Scientist: The surface in question belongs to an Arthrobacter EthD family reductase, where an antibody Fv covers helices and neighbouring strands.

The target sequence: MTYTLAFLTRPKPGITLEKFYQHYTEVHRPLAEKLPGLLSYRQTRILKEGYRGDDAIDYAAYSEYTFENEGDAATAFESPEGIALNEDTGRFMDWPSVLTIPLAELGTYRS

The starting Fv, with each chain numbered sequentially: VH: QVQLVQSGAEVKKPGASVKVSCKASGYTFTDYSMHWVRQAPGQGLEWIGKIGPENGEAHFNQKFEDRATLTVDRSTSTVYMELSSLRSEDTAVYYCAKIGWNSRDYWGQGTTVTVSS VL: DIQMTQSPSSLSASVGDRVTITCRTSGNVGAYLAWYQQKPGKAPKLLIYNIANLADAVPSRFSGSGSGTDYTLTISSLQPEDFATYYCQHHGIISLTFGGGTKVEIK

The two are predicted to dock like this:
Amino acid sequence: MTYTLAFLTRPKPGITLEKFYQHYTEVHRPLAEKLPGLLSYRQTRILKEGYRGDDAIDYAAYSEYTFENEGDAATAFESPEGIALNEDTGRFMDWPSVLTIPLAELGTYRS
Amino acid sequence: QVQLVQSGAEVKKPGASVKVSCKASGYTFTDYSMHWVRQAPGQGLEWIGKIGPENGEAHFNQKFEDRATLTVDRSTSTVYMELSSLRSEDTAVYYCAKIGWNSRDYWGQGTTVTVSS
Amino acid sequence: DIQMTQSPSSLSASVGDRVTITCRTSGNVGAYLAWYQQKPGKAPKLLIYNIANLADAVPSRFSGSGSGTDYTLTISSLQPEDFATYYCQHHGIISLTFGGGTKVEIK
Repeated sequence: MTYTLAFLTRPKPGITLEKFYQHYTEVHRPLAEKLPGLLSYRQTRILKEGYRGDDAIDYAAYSEYTFENEGDAATAFESPEGIALNEDTGRFMDWPSVLTIPLAELGTYRS
Repeated sequence: QVQLVQSGAEVKKPGASVKVSCKASGYTFTDYSMHWVRQAPGQGLEWIGKIGPENGEAHFNQKFEDRATLTVDRSTSTVYMELSSLRSEDTAVYYCAKIGWNSRDYWGQGTTVTVSS
Repeated sequence: DIQMTQSPSSLSASVGDRVTITCRTSGNVGAYLAWYQQKPGKAPKLLIYNIANLADAVPSRFSGSGSGTDYTLTISSLQPEDFATYYCQHHGIISLTFGGGTKVEIK
């Protein structure tokens, strides 16, 4: 059974959503893809359409990193590539509000 | 509401083993890892290891990997920590703890293990 | 493994003083840093998680900050009940690492 670590993230104070998504795709994504043992990576922006008033989701992005097991995830994030990725996170994401979500897959469908 | 209740104090001789229990209640036991941390008299906190209660997968601080065992009994929502080949340096208070990135921590009351001849 | 160096190892301060405790980390895997308070004979109590978030029911005089390898816990106005030992802690994906502790004594 694979191990997936997911994240909900938002911009560091003072960074616009436009600059956040630009950095996320142009700088952060290449760093994430270098993680050793990474089986898959999903990088998404959160669409806030249909929300009304103050009930809107405050997070800007959702991502998933999938590894063979928890040990491989730990090795990846402890690697030089993982350290570089975490340093880049601190450049544009608000670390204190990051929500970390470990996931175990129940099933998937591809057509 | 979350409670972690540990077994009572233990006195052991060098070379023996000790098994400390930690019974959890007030949350979905299989959803969270359980950590073990110890504190020798007058010393700081030292992580021993963790176990995932759904799959029983355990990971250890390298210092303890050869002597520590973590197990679960899902039917009683209980985690066990066993430390073998005890030395006087293993005298400490042993804690179980539910620790997460985004949630409140909960700690057991601690179990004093004394290793003396 | 992550090395965590706390300073000072102990300090004395008066009620009302501003107290700052520093935690320096070695090479870094995951950026989750927390602060704990421990009173004699008690389990540690979480004060701050993810660098700067106050845990539930923690007084606002406690705050955390930092980035990279340098992190601080600040008590803006020390109270008599703040006599305790404070630990920084790094939460990796698997492992936990604790700093050596800082004992705060009230003059």

What touches what?

Colleague: Heavy K50 and H59 meet the target's E70, while heavy W101 and N102 lie along its strand at L99, T100 and P102. Light CDR-L1 and CDR-L2 surround target W95 and P96, and light I93 and I94 rest against the helix bearing A74. All structures and outcomes here come from computation, not measurement.

Scientist: What happens with heavy W101->F and N102->R?

Colleague: That mutant ranks worse. F101 still touches target T100 and P102, but R102 gives up both L99 and the hydrogen bond to T100's backbone. Light Y32 also leaves target W95. Neither mutation can be blamed alone.

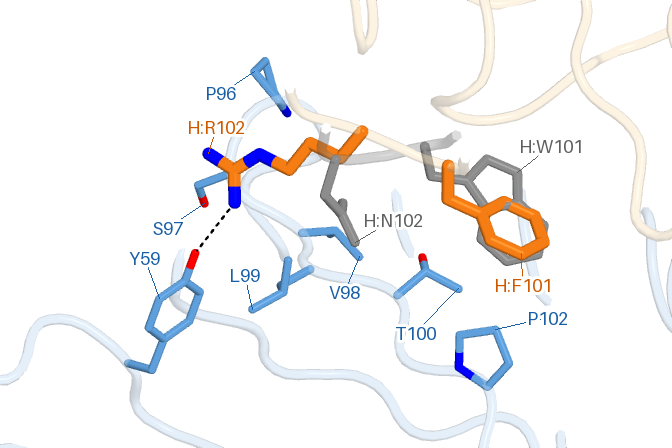
Heavy W101->F and N102->R near target L99, T100 and P102, with old side chains gray, new ones orange and target residues blue. The close-ups each come from a single predicted structure, whose polar contacts are dashed; only those that persist from model to model count as bonds in the text.

Scientist: And heavy N102->R with light V29->G?

Colleague: The ranking hardly moves. R102 keeps target L99 but loses the backbone bond, while light 29, previously out of contact, bonds through its backbone to target N86. These may offset each other.

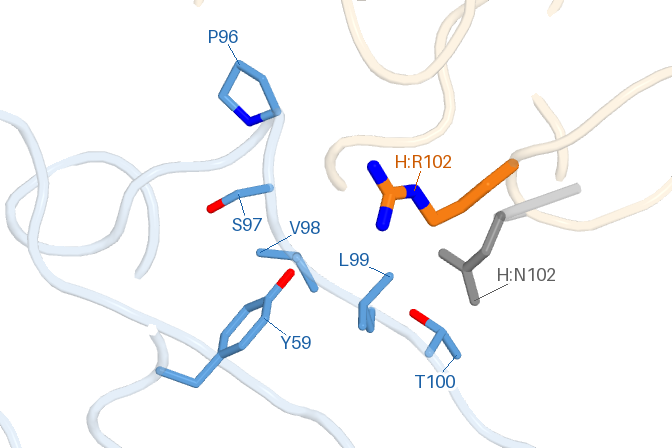
Heavy N102->R beside target L99 and T100.

Scientist: Light N28->G?

Colleague: It ranks about level. The asparagine has no steady partner to lose, and glycine only grazes target I83.

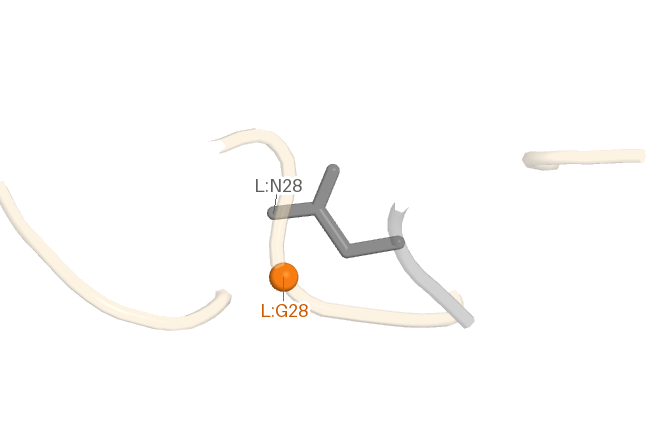
Light N28->G, with no target residue near enough to draw.

Scientist: How about light I93->F and I94->M?

Colleague: Predicted affinity falls. F93 trades target A73 for L5, M94 loses E70, and light I51 and A52 come away from W95 and P96. The new shapes may seat less well against the helix.

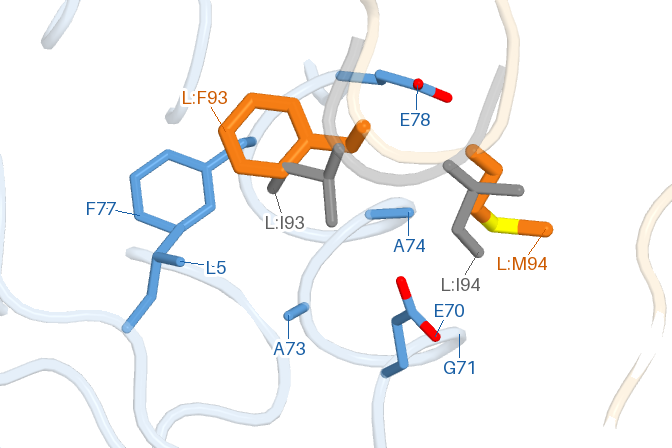
Light I93->F and I94->M near target L5, E70, A74 and F77.

Scientist: Heavy W101->Y?

Colleague: The modelled interaction is essentially unchanged. Tyrosine covers target T100 and P102 as tryptophan does, and heavy N102 adds contact with T100. Either ring seems to serve.

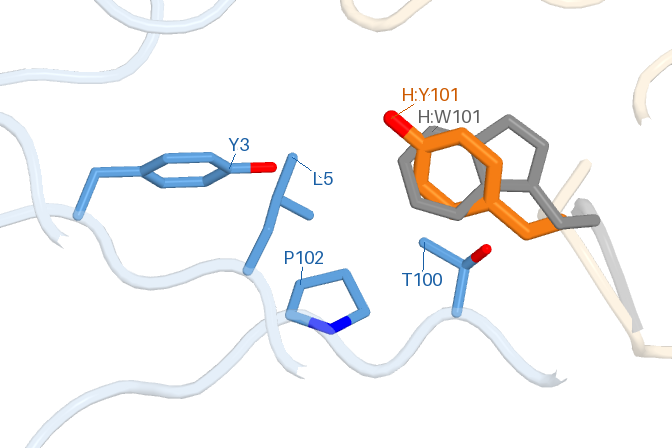
Heavy W101->Y beside target T100 and P102.

Scientist: What about light G30->H with Y32->F?

Colleague: This pair ranks lower. H30 newly reaches target N86, E87 and W95, but F32 lacks the hydroxyl that bonds to T100, and light I51 and A52 lose their contacts. The losses plausibly outweigh the gains.

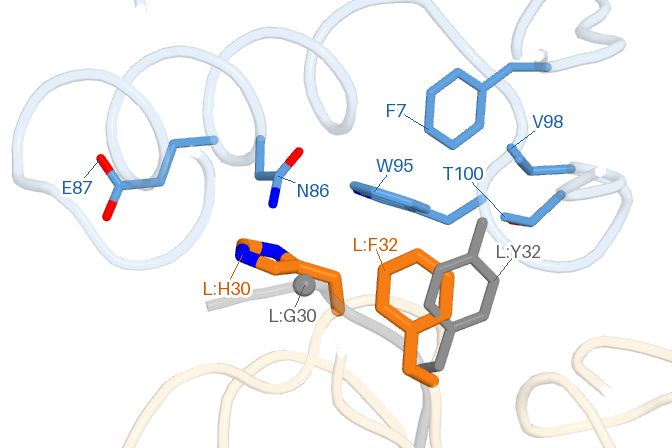
Light G30->H and Y32->F near target N86, E87, W95 and T100.

Scientist: Heavy G52->K with light Y32->W?

Colleague: The mutant ranks better and becomes the incumbent. K52 adds a salt bridge to target E70 where glycine offers nothing. W32 trades W95 for the hydrophobic strand residues L5 and F7, and still hydrogen-bonds to T100. Light N28 also gains a backbone bond to target N86, and light I93 reaches E70. Either mutation, or both, could be responsible.

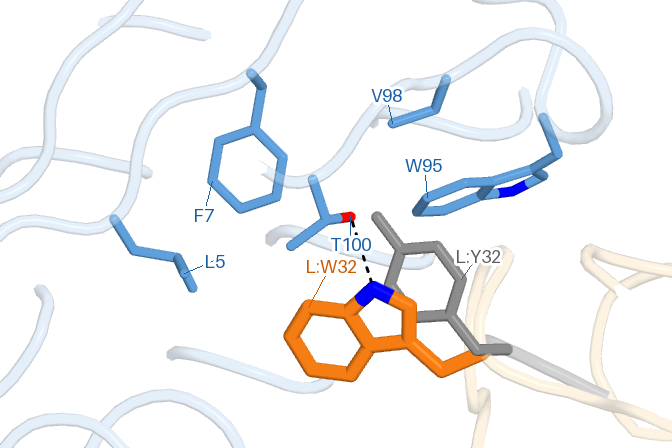
Light Y32->W beside target L5, F7 and T100.

Scientist: On that background, light N28->P?

Colleague: Predicted affinity rises, so proline is carried forward. The bond to target N86 goes, but the ring nestles against both N86 and I83. Proline may also steady the loop.

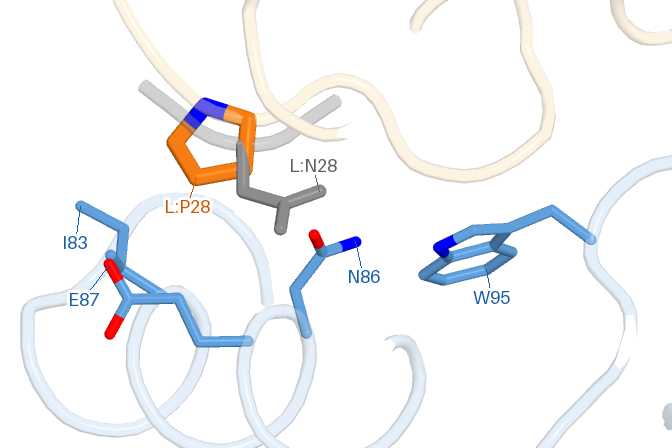
Light N28->P beside target I83 and N86.

Scientist: Light N50->P?

Colleague: The modelled interaction gets far weaker. Proline touches target P96 but cannot donate asparagine's hydrogen bond to the V98 backbone. Light A52 loses P96 and heavy W101 loses L5, suggesting a wider disturbance.

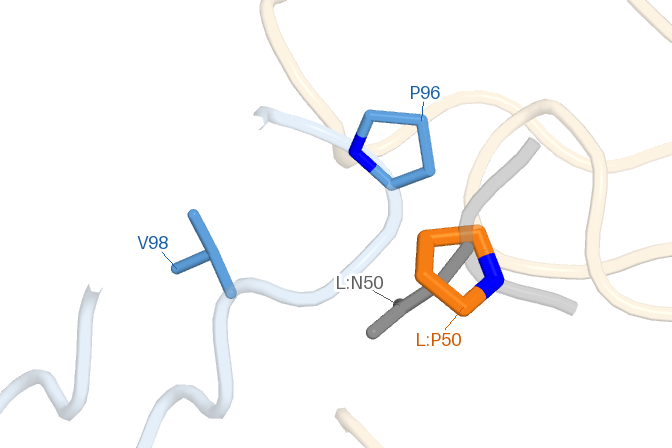
Light N50->P near target P96 and V98.

Scientist: Heavy I99->V with light I51->M?

Colleague: This ranks higher, and both join the incumbent. Heavy 99 has no steady target contact either way, whereas the flexible M51 extends from target W95 to P96. Light P28 gains E87, A31 gains V98, and D1 forms a backbone bond to E78. Methionine is the more visible contributor, but it isn't tested alone.

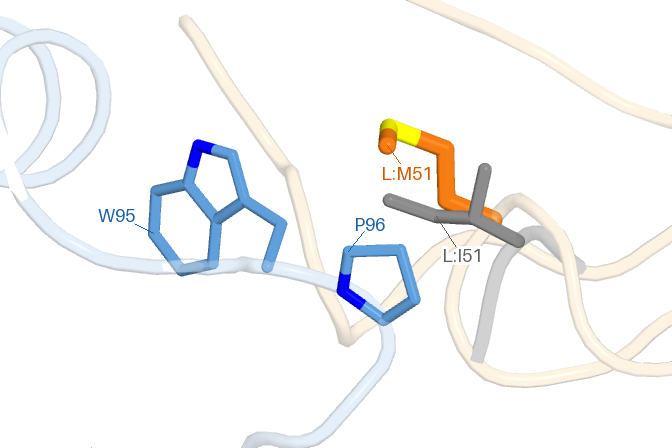
Light I51->M beside target W95 and P96.

Scientist: Light I93->W?

Colleague: It ranks far lower. In the incumbent, isoleucine fits among target Y3, L5, E70, A73, A74 and F77. Tryptophan reaches F7 and E78 but abandons Y3, E70 and A73, and heavy W101 loses L5. The ring is probably too bulky to sit in the same place.

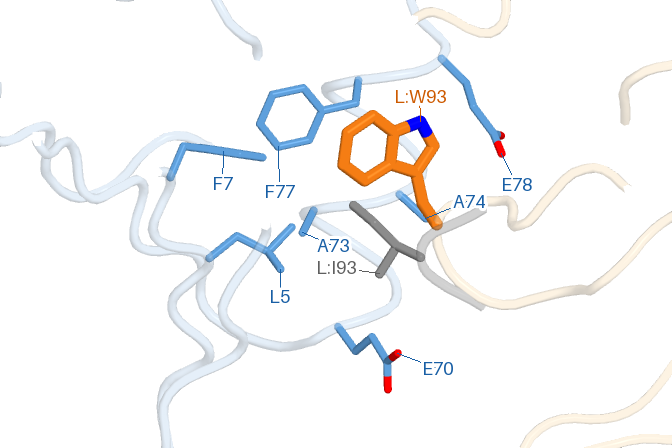
Light I93->W among target L5, F7, A74, F77 and E78.

Scientist: Light I93->F with I94->S?

Colleague: Predicted affinity falls sharply. F93 loses target Y3, E70 and A73, while the small, polar S94 leaves E70 and only brushes A74. Both plausibly loosen the fit along the helix.

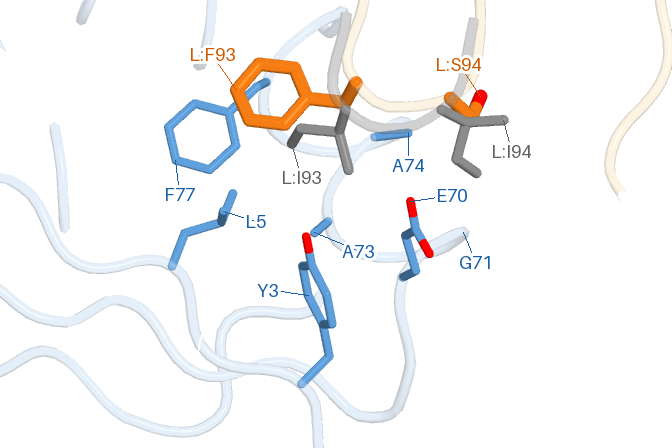
Light I93->F and I94->S near target Y3, E70, A73 and A74.

Scientist: And light I93->F with heavy K50->R?

Colleague: That ranks far worse too. R50 keeps the salt bridge to target E70 and F93 keeps isoleucine's partners, so their own contacts don't explain it. Elsewhere, light D1, P28 and A31 lose target E78, N86 and V98, respectively.

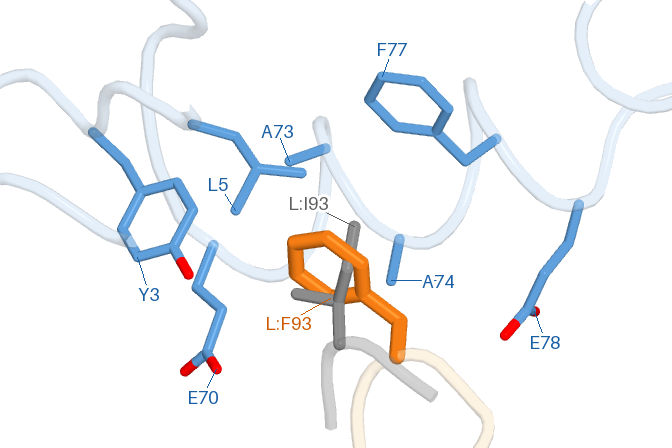
Light I93->F among target Y3, L5, A73 and F77.

Scientist: Light I93->G?

Colleague: The modelled interaction gets much weaker. Without a side chain, the position loses all steady contact, the Fv shifts on the target, and light W32 leaves L5. That suggests isoleucine anchors the arrangement.

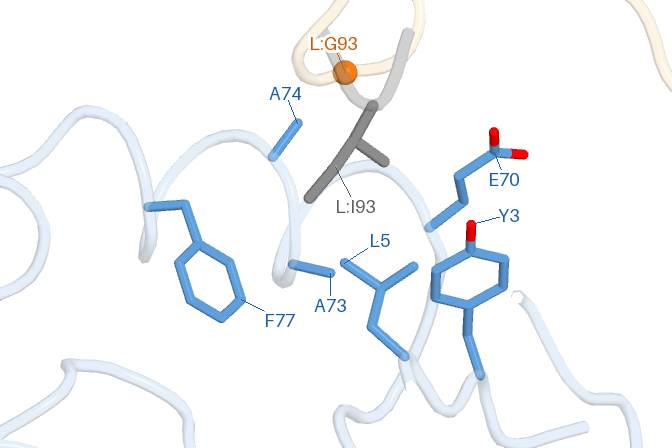
Light I93->G near target Y3, L5, A73 and F77.

Scientist: Heavy W101->E with light A52->F?

Colleague: The mutant ranks much lower. E101 loses target L5 and P102 and scarcely meets T100, and heavy N102 loses L99 and its backbone bond. F52 touches P96 just as alanine does. A charge on that largely nonpolar patch is the likelier cause, though the mutations aren't separated.

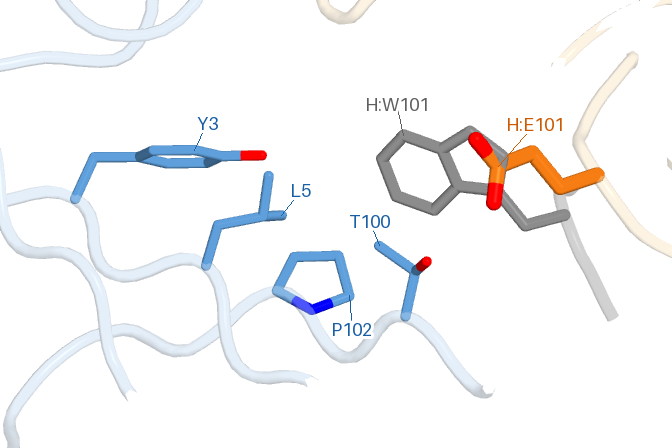
Heavy W101->E near target L5, T100 and P102.

Scientist: Light N53->T?

Colleague: Predicted affinity falls steeply. Asparagine lies against target P96 and hydrogen-bonds to its backbone, which the shorter threonine apparently cannot reach. Light N50 also loses its packing against P96.

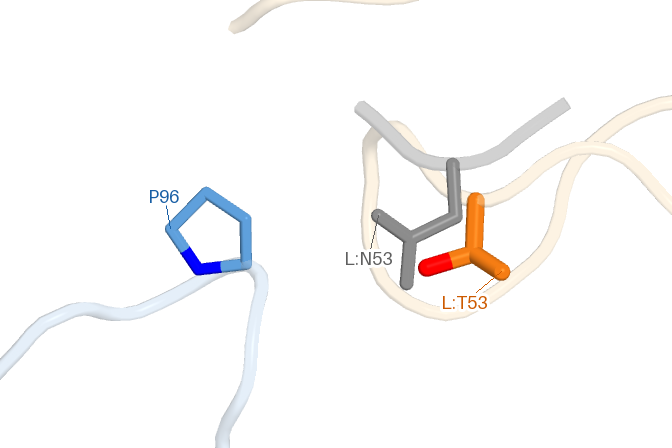
Light N53->T beside target P96.

Scientist: Which design comes out best overall?

Colleague: The incumbent carrying heavy G52->K and I99->V with light N28->P, Y32->W and I51->M. It ranks far better than the start, and its interface is predicted with confidence.

Its sequence: VH: QVQLVQSGAEVKKPGASVKVSCKASGYTFTDYSMHWVRQAPGQGLEWIGKIKPENGEAHFNQKFEDRATLTVDRSTSTVYMELSSLRSEDTAVYYCAKVGWNSRDYWGQGTTVTVSS VL: DIQMTQSPSSLSASVGDRVTITCRTSGPVGAWLAWYQQKPGKAPKLLIYNMANLADAVPSRFSGSGSGTDYTLTISSLQPEDFATYYCQHHGIISLTFGGGTKVEIK

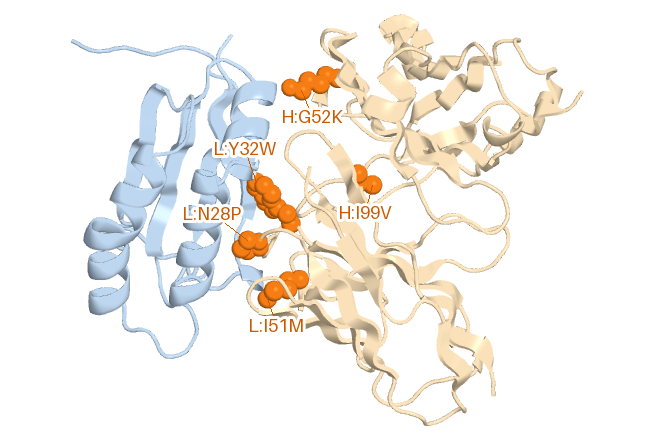
The whole final complex, with the target pale blue, the binder pale orange and side chains that differ from the start as orange spheres.

Scientist: So what does this target want from a binder?

Colleague: The predictions favor a snug hydrophobic fit between its helix and strands: isoleucine at light 93 against Y3, L5, A73, A74 and F77, with light I94 alongside. They favor a large ring that can donate a hydrogen bond at light 32, facing L5, F7 and T100, and tryptophan or tyrosine at heavy 101, over T100 and P102.

Around that core, the best design offers lysines at heavy 50 and 52 to target E70, proline at light 28 to N86, and methionine at light 51 to W95 and P96. Asparagines at light 50 and 53 bond to the target backbone at P96 and V98, and heavy N102 does so at T100, though it appears more replaceable.

The predictions argue against enlarging or removing the side chain at light 93, against losing the hydrogen bonds from light 50 and 53, and probably against an acid at heavy 101.